# Designing a minibinder against the ParE toxin

The surface this binder covers is a stretch of largely hydrophobic beta strands, bordered by loops and helices that carry polar and charged side chains. It belongs to ParE, the toxin of a type II toxin-antitoxin system (parDE) from Actinomycetes. The binder is a helical protein of 70 residues that meets it mainly through its second and third helices.

Target sequence: MYTVGISKQVDEQIAALPAEALATFHEAIVFLQVAPWNGNPFVGERPDAPMRTQTFGDGGRGMVTYLIIEYRRLVEIIQVTWYG

Starting binder: MKSLKEEVIELAEEQKNAVDDPNFKERYQKLINDAKNEDFSDKELEEIKEQAIYLYEFYLLMKKKKELSQ

Predicted starting complex, target first:
């Protein structure tokens, strides 16, 4: 399993999520812990990109942007966005 | 001739200095510390290089979005 790293800025972004998004956000965190390389490449032409996105929420209105630090088995969350 | 280690450290330092967001500077400092303080192979150093490059591309995207949303 990968460790998920969350900065203070990202904590604030998570705290700003609506209550309806929280369950699917938790599911996204589990996905990052288990299979982060199965997320969408940040730049869609590079299947080996270490920066990826994972959607959450109804209609995919949430997005987690993250960076895979493979040599530490670490996923750093860079941004949490809600398109609400 | 610069080693891969020196090349990666210089790139990450240049990108850290070029971003004007303290959260991005902090993430770059972590990459720099990894490259300097660990006895990593060329494979791992190439991983750090790729991480720095993608982090910078994301920074530029976010900066452009902020400018467009003024």

All structures and binding effects here are computed, not measured, and may be mistaken. Each mutant is built on the current lead, the best design so far, and compared with it.

Mutant 1. In helix 3, binder Y54 lies against target V43, R46, A49, P50 and M51, while binder F58 nestles among target F42, M51, T65, I78 and Q79. Would you expect Y54->F with F58->I to loosen the binder's hold? Prediction: yes, greatly. The mutant cannot be placed reliably on the target, so there are no new contacts to read. Losing the ring at 58 seems a bigger disturbance than losing a hydroxyl at 54, but the two are not tested apart.

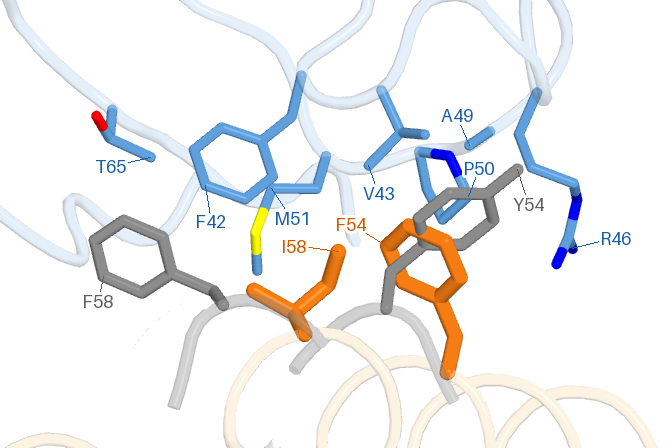
Y54->F and F58->I near target F42, R46, P50 and M51, with old side chains in gray, new ones in orange and target residues in blue. Throughout, dashed lines are the polar contacts of just the one model drawn; the discussion ignores those that don't recur across predictions.

Mutant 2. Binder E50 and K65, both in helix 3, only graze target P50 and Y83, respectively. Gain, loss or no change from E50->R with K65->F? Prediction: a large loss. Binder R50 meets target P50 and forms a salt bridge and backbone hydrogen bond with D48, while F65 finds no lasting partner. Binder E47 loses target Y71, and binder L55 loses target M51. The new bridge may come at the expense of the fit elsewhere along the helix.

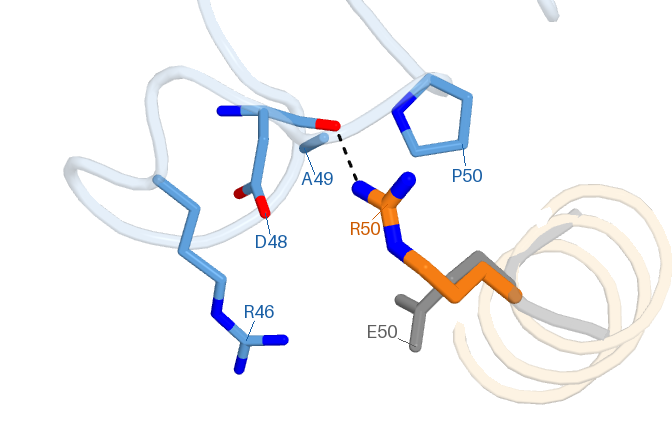
E50->R beside target R46, D48, A49 and P50.

Mutant 3. Binder loop residue F40 rests on target Y71, and E57 in helix 3 brushes target F42 and V43. Does F40->Y with E57->L cost us anything in binding? Prediction: yes, some binding is lost. Y40 keeps the contact with target Y71, and L57 hardly reaches target F42. Binder M62 gains target Q79, but binder Q51 loses target P50, I69 and its hydrogen bond to the I68 backbone. Neither new side chain appears to add enough to offset that rearrangement.

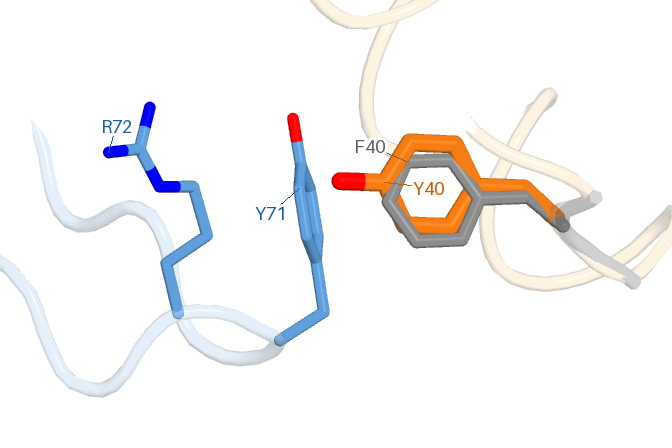
F40->Y beside target Y71 and R72.

Mutant 4. In helix 3, binder I48 touches target Y71, and binder L55 sits on target M51 and I78. Does I48->D with L55->F weaken binding? Prediction: yes, severely. No dependable model of the complex emerges. Chemistry suggests two possible causes: aspartate puts a charge where a hydrophobic side chain met a ring, and phenylalanine may be too bulky for the leucine's place.

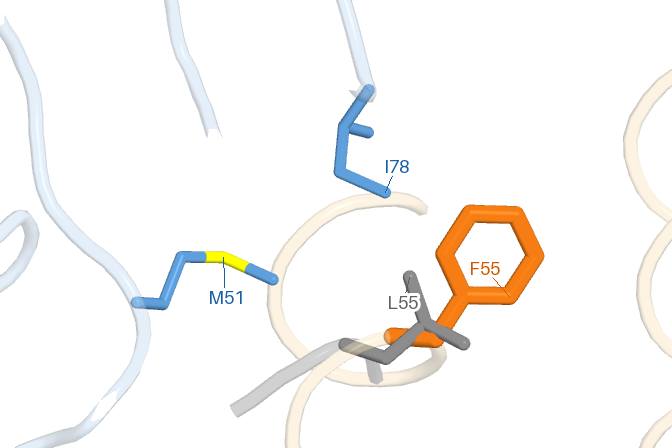
L55->F beside target M51 and I78.

Mutant 5. Binder Q51, in helix 3, contacts target P50, L67 and I69 and hydrogen-bonds to the backbone of I68. Binder F58 occupies the pocket around target F42, M51 and I78. Which bin takes Q51->E with F58->Y: stronger binder, weaker binder or no change? Prediction: weaker binder. Y58 keeps the pocket contacts and adds a hydrogen bond to target Q79. E51 keeps its neighbors but loses the backbone bond, and binder L55 parts from target I78. A charge and a hydroxyl may be costly to bury in such nonpolar surroundings.

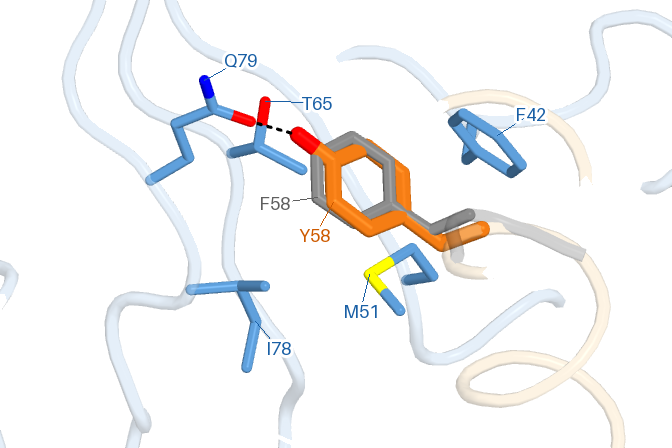
F58->Y among target F42, M51, T65, I78 and Q79.

Mutant 6. Binder L31, in helix 2, only skims target I69 and Y71, while binder Q51 contacts target P50, L67, I69 and the I68 backbone. Were the binder to carry L31->F and Q51->N, how would it fare? Prediction: likely better, and this becomes the current lead. F31 settles on target I69, while the shorter N51 keeps only target L67. Binder F24 and R27 gain target I78 and I69, respectively, and binder E47 hydrogen-bonds to the backbone of target E70. Together the substitutions may seat helix 2 more snugly, outweighing the lost bond to I68.

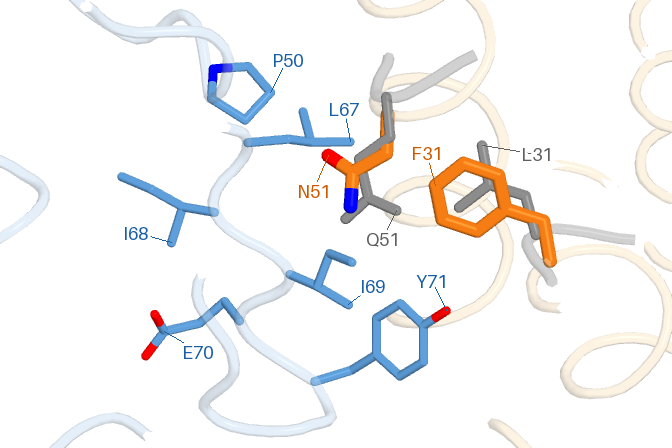
Q51->N and L31->F near target P50, L67, I68, I69 and Y71.

Mutant 7. Binder F31 now leans on target I69, and binder E57 forms a salt bridge with target R46. Would you expect F31->Y with E57->A to loosen the hold? Prediction: yes, by a lot. Y31 makes only glancing contact with target L67, I69, Y71 and E76, and A57 has no stable contact. Binder F24, R27 and L55 lose target I78, I69 and M51, respectively. Both the missing bridge and a poorly accommodated hydroxyl could contribute.

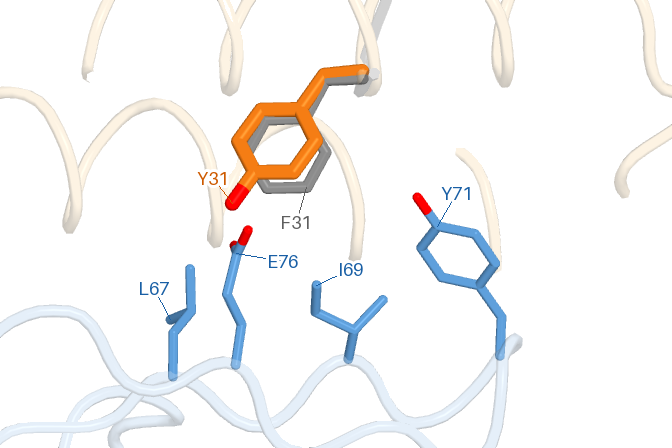
F31->Y near target L67, I69, Y71 and E76.

Mutant 8. In helix 2, binder F24 touches target I78, and binder R27 lies along target I69 and E76. Gain, loss or no change from F24->L with R27->E? Prediction: essentially no change, so the current lead stays. L24 scarcely reaches target I78, E27 sits against the like charge of target E76, and binder F31 loses target I69. A new salt bridge from binder K30 to target E76 may compensate.

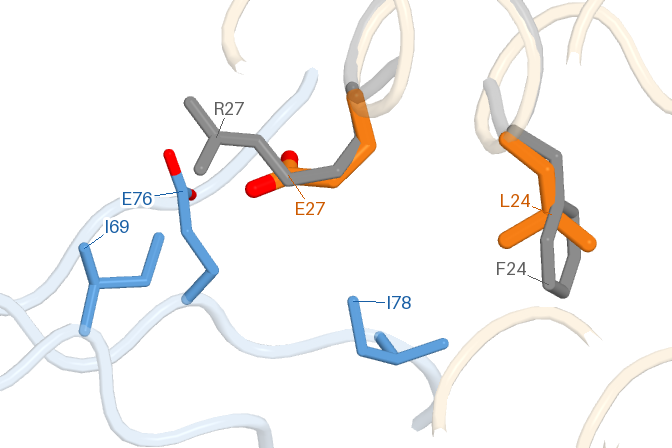
R27->E and F24->L near target I69, E76 and I78.

Mutant 9. Binder D34, in helix 2, touches and hydrogen-bonds to target Y71 and forms a salt bridge with R72. Binder L61, in helix 3, rests on target F42. Does D34->L with L61->F cost any binding? Prediction: yes, a great deal. F61 still meets target F42, but L34 only brushes its old partners. Binder R27 shifts from target I69 and E76 to S7, I77 and I78, and binder F24 loses I78. Leucine can make neither of the aspartate's polar bonds, which is a plausible cause.

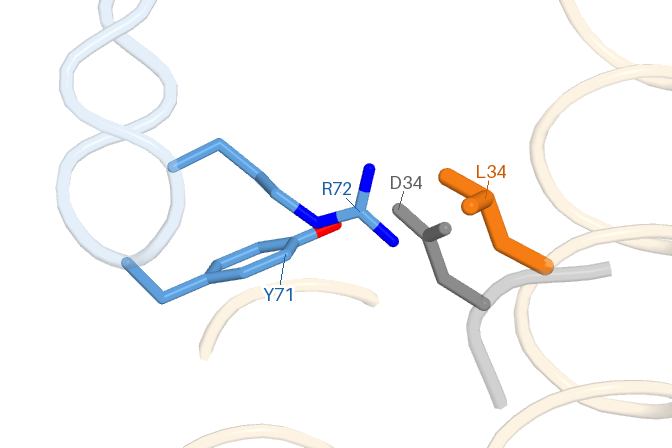
D34->L beside target Y71 and R72.

Mutant 10. In helix 3, binder E44 touches target Y71, and binder N51 touches target L67. Does E44->K with N51->D weaken binding? Prediction: yes, it does. Both new side chains keep those partners, though binder F31 loses target I69. The contacts explain little, but the result echoes mutant 5 and hints that an acid at 51 is unwelcome against this hydrophobic strand.

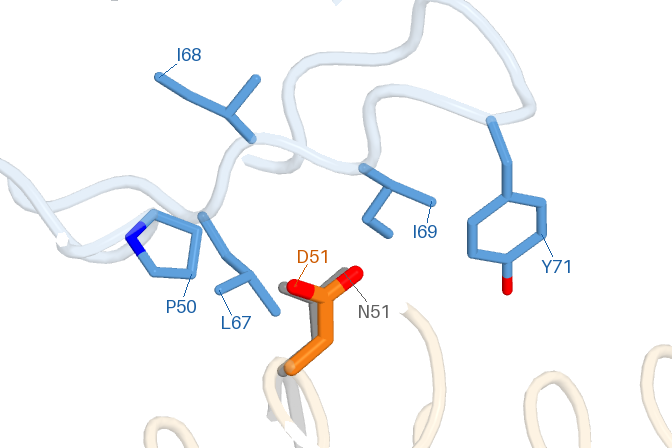
N51->D near target P50, L67, I68, I69 and Y71.

Mutant 11. Binder F40 lies against target Y71, and binder E57 pairs with target R46. Where does F40->V with E57->Q belong: stronger binder, weaker binder or no change? Prediction: weaker binder. V40 falls out of contact, and neutral Q57 merely grazes target F42 and V43. Binder E50 takes over the bridge to target R46, but binder E38 loses its bridge to target R72, and binder R27 and F31 leave target I69. Valine is probably too short to replace the ring, and the lost charge may matter too.

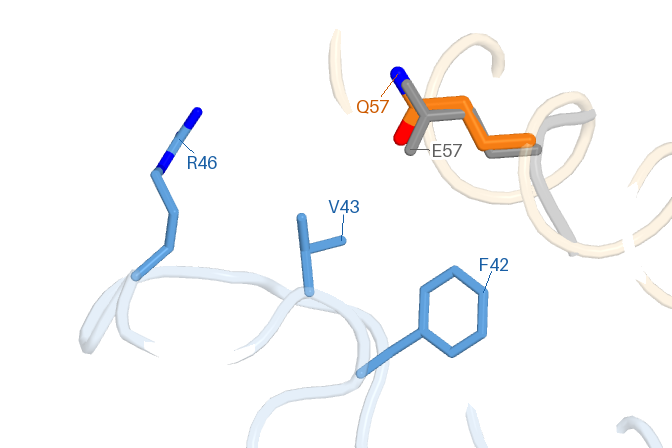
E57->Q near target F42, V43 and R46.

Mutant 12. Binder loop residue D21 lightly touches target Q9, while binder F58 fills the pocket of target F42, M51, T65, I78 and Q79. How would a binder carrying D21->F and F58->D fare against the current lead? Prediction: likely far worse. F21 finds nothing to hold, and D58 keeps only target F42 and M51, although binder N23 gains a hydrogen bond to the backbone of target I78. A small, charged side chain probably underfills the pocket and is costly to strip of water.

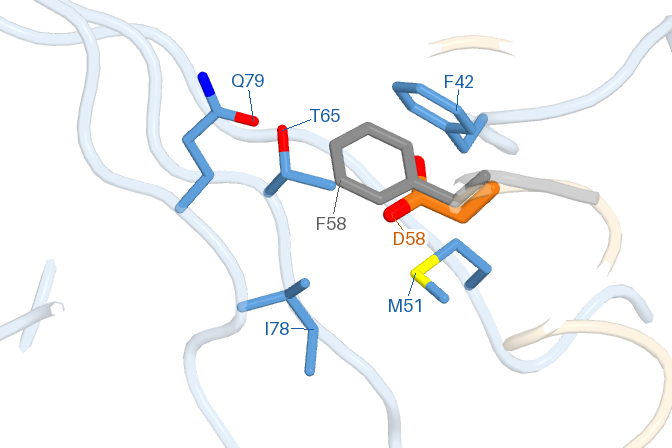
F58->D among target F42, M51, T65, I78 and Q79.

Mutant 13. Binder F31 rests on target I69, and binder F58 sits in that same pocket. Would you expect F31->W with F58->L to loosen the hold? Prediction: yes, sharply. W31 meets target L67 in place of I69, and L58 retains target F42, M51 and I78 but misses T65 and Q79. Binder F24, E44 and L55 also lose contacts. Both substitutions are hydrophobic, so shape is the likelier problem: too much bulk at 31, too little reach at 58, or both.

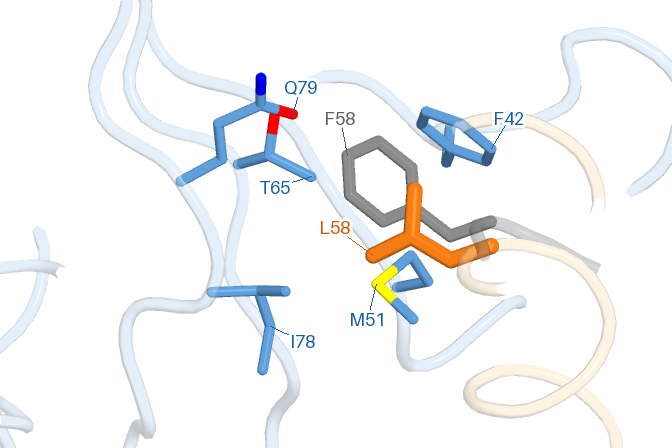
F58->L among target F42, M51, T65, I78 and Q79.

Mutant 14. Binder R27 lies along target I69 and E76, and binder Y54 covers target R46, A49, P50 and M51. Gain, loss or no change from R27->Y with Y54->E? Prediction: a gain, and both substitutions join the current lead. Y27 rests against target E76 and I78 and hydrogen-bonds to S7 and the I77 backbone. E54 keeps target P50 and forms a salt bridge with R46. These well-matched polar bonds appear to outweigh the reduced coverage at 54 and binder F31's loss of target I69.

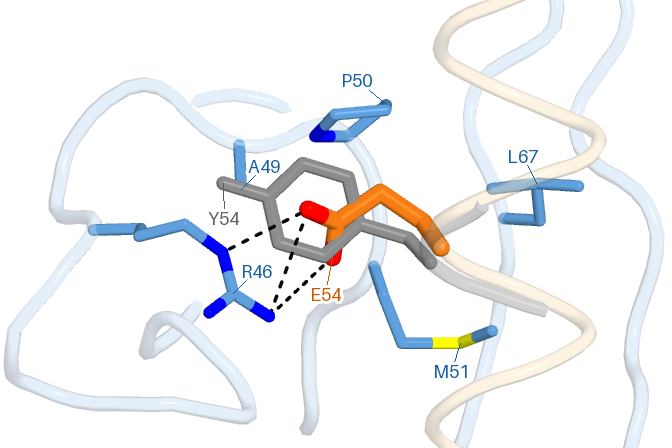
Y54->E near target R46, A49, P50, M51 and L67.

Mutant 15. Binder F31 now only skims target L67, I69 and Y71, while binder L55 sits on target M51 and I78. Does F31->Y with L55->V cost us any binding? Prediction: yes, the cost is heavy. Y31 has the same faint contacts as before. V55 loses target I78 and just brushes M51 and L67, while binder E54 picks up M51. The shorter valine may leave a gap in the hydrophobic center, though tyrosine at 31 also features in the large loss of mutant 7.

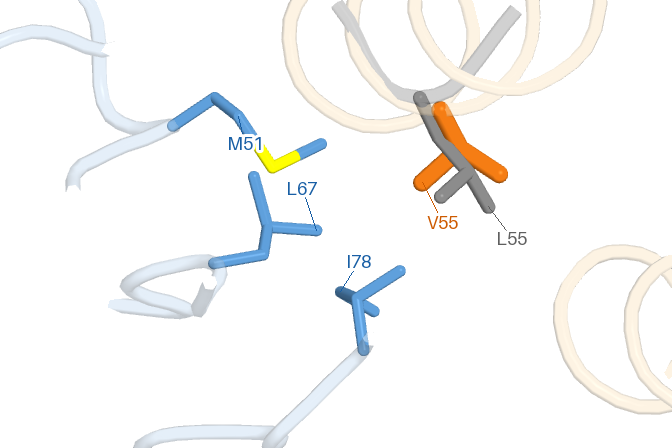
L55->V near target M51, L67 and I78.

Mutant 16. Binder N23, in helix 2, touches and hydrogen-bonds to target Q9, and binder I48 leans on target Y71. Does N23->T with I48->V weaken binding? Prediction: no, it strengthens it, and this mutant becomes the current lead. T23 stays against target Q9, while the hydrogen bond passes to binder D21. V48 still meets target Y71. The contacts change too little to explain the gain, which may reflect a subtly better fit.

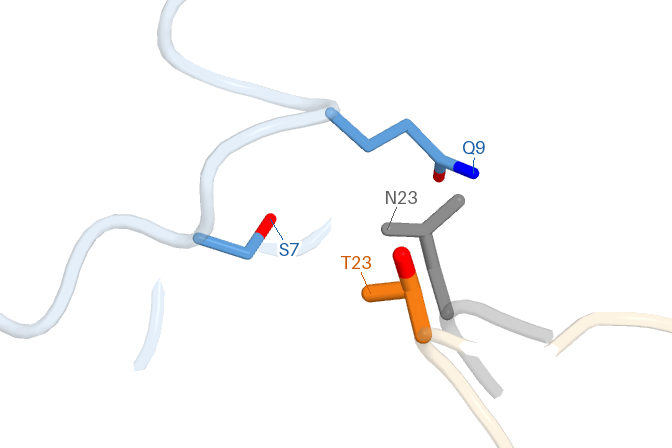
N23->T near target S7 and Q9.

Mutant 17. Binder D34 bonds with target Y71 and R72, while E47 in helix 3 grazes target E70 and Y71. Which bin suits D34->E with E47->R: stronger binder, weaker binder or no change? Prediction: weaker binder. R47 lies more fully against target E70 and Y71. E34 keeps the hydrogen bond to target Y71 but loses the salt bridge to R72. Its charge is unchanged, so the extra length may carry the carboxylate out of position.

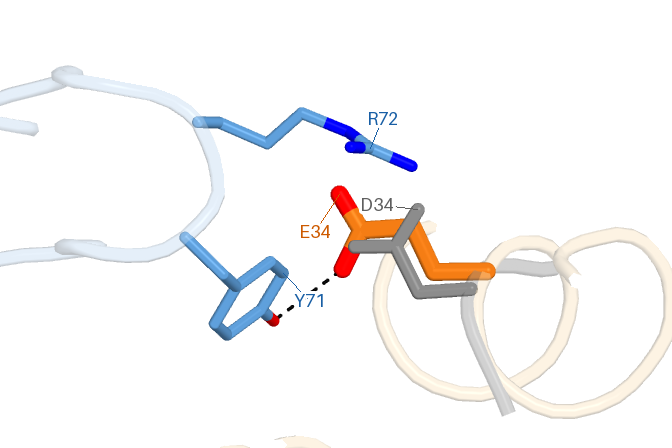
D34->E beside target Y71 and R72.

Mutant 18. Binder Q15 and K16 sit in helix 1 and make no sustained contact with the target. Were the binder to carry Q15->S and K16->R, how would it fare? Prediction: likely on par with the current lead, which is kept. Neither new side chain engages the target, which probably explains the tie. Elsewhere, binder F31 and E47 gain target I69 and E70, respectively, while binder L55 loses target M51.

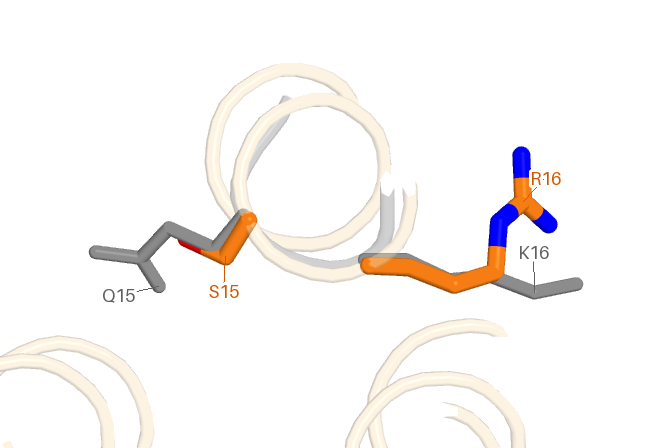
Q15->S and K16->R, with no target residue close enough to draw.

The best design overall is mutant 16, which carries N23->T, R27->Y, L31->F, I48->V, Q51->N and Y54->E. It is predicted to bind far better than the starting binder, and its interface is modelled with confidence.

Final binder: MKSLKEEVIELAEEQKNAVDDPTFKEYYQKFINDAKNEDFSDKELEEVKENAIELYEFYLLMKKKKELSQ

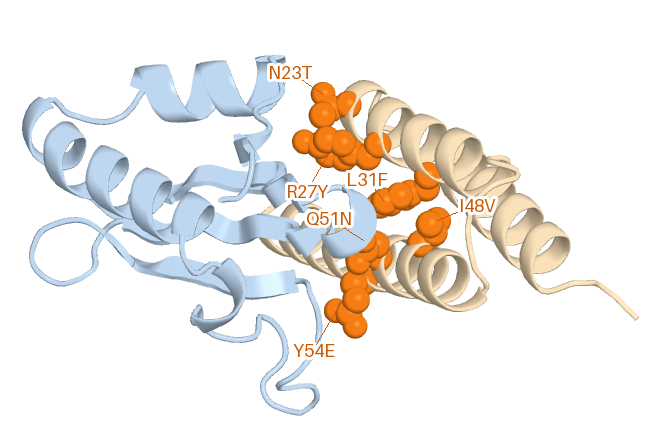
The final complex, with the target in pale blue, the binder in pale orange and the side chains that differ from the start as orange spheres.

So what does ParE want from a binder? The substitutions come in pairs, so any preference at a single position is an inference. At the center, the predictions favor closely fitting hydrophobic side chains: binder F58 in the pocket of target F42, M51, T65, I78 and Q79, and binder L55 across target M51 and I78. Binder F24 and L61 flank them. Around target Y71, the favored set is phenylalanine at binder 40, an aliphatic residue such as valine at 48, and aspartate at 34, which also pairs with target R72.

Toward the edges, the predictions favor matched polar partners. Binder E54 and E57 face target R46, binder Y27 bonds to target S7 and the I77 backbone, and binder D21 and T23 meet target Q9. Near target L67 and I69, phenylalanine at binder 31 with a neutral asparagine at 51 is the best combination tried.

The predictions argue against replacing binder F58, resizing L55, putting acids at 48 or 51, placing tyrosine or tryptophan at 31, and giving up the salt bridges at 34 and 57. They favor new polar bonds where the hydrophobic center stays seated.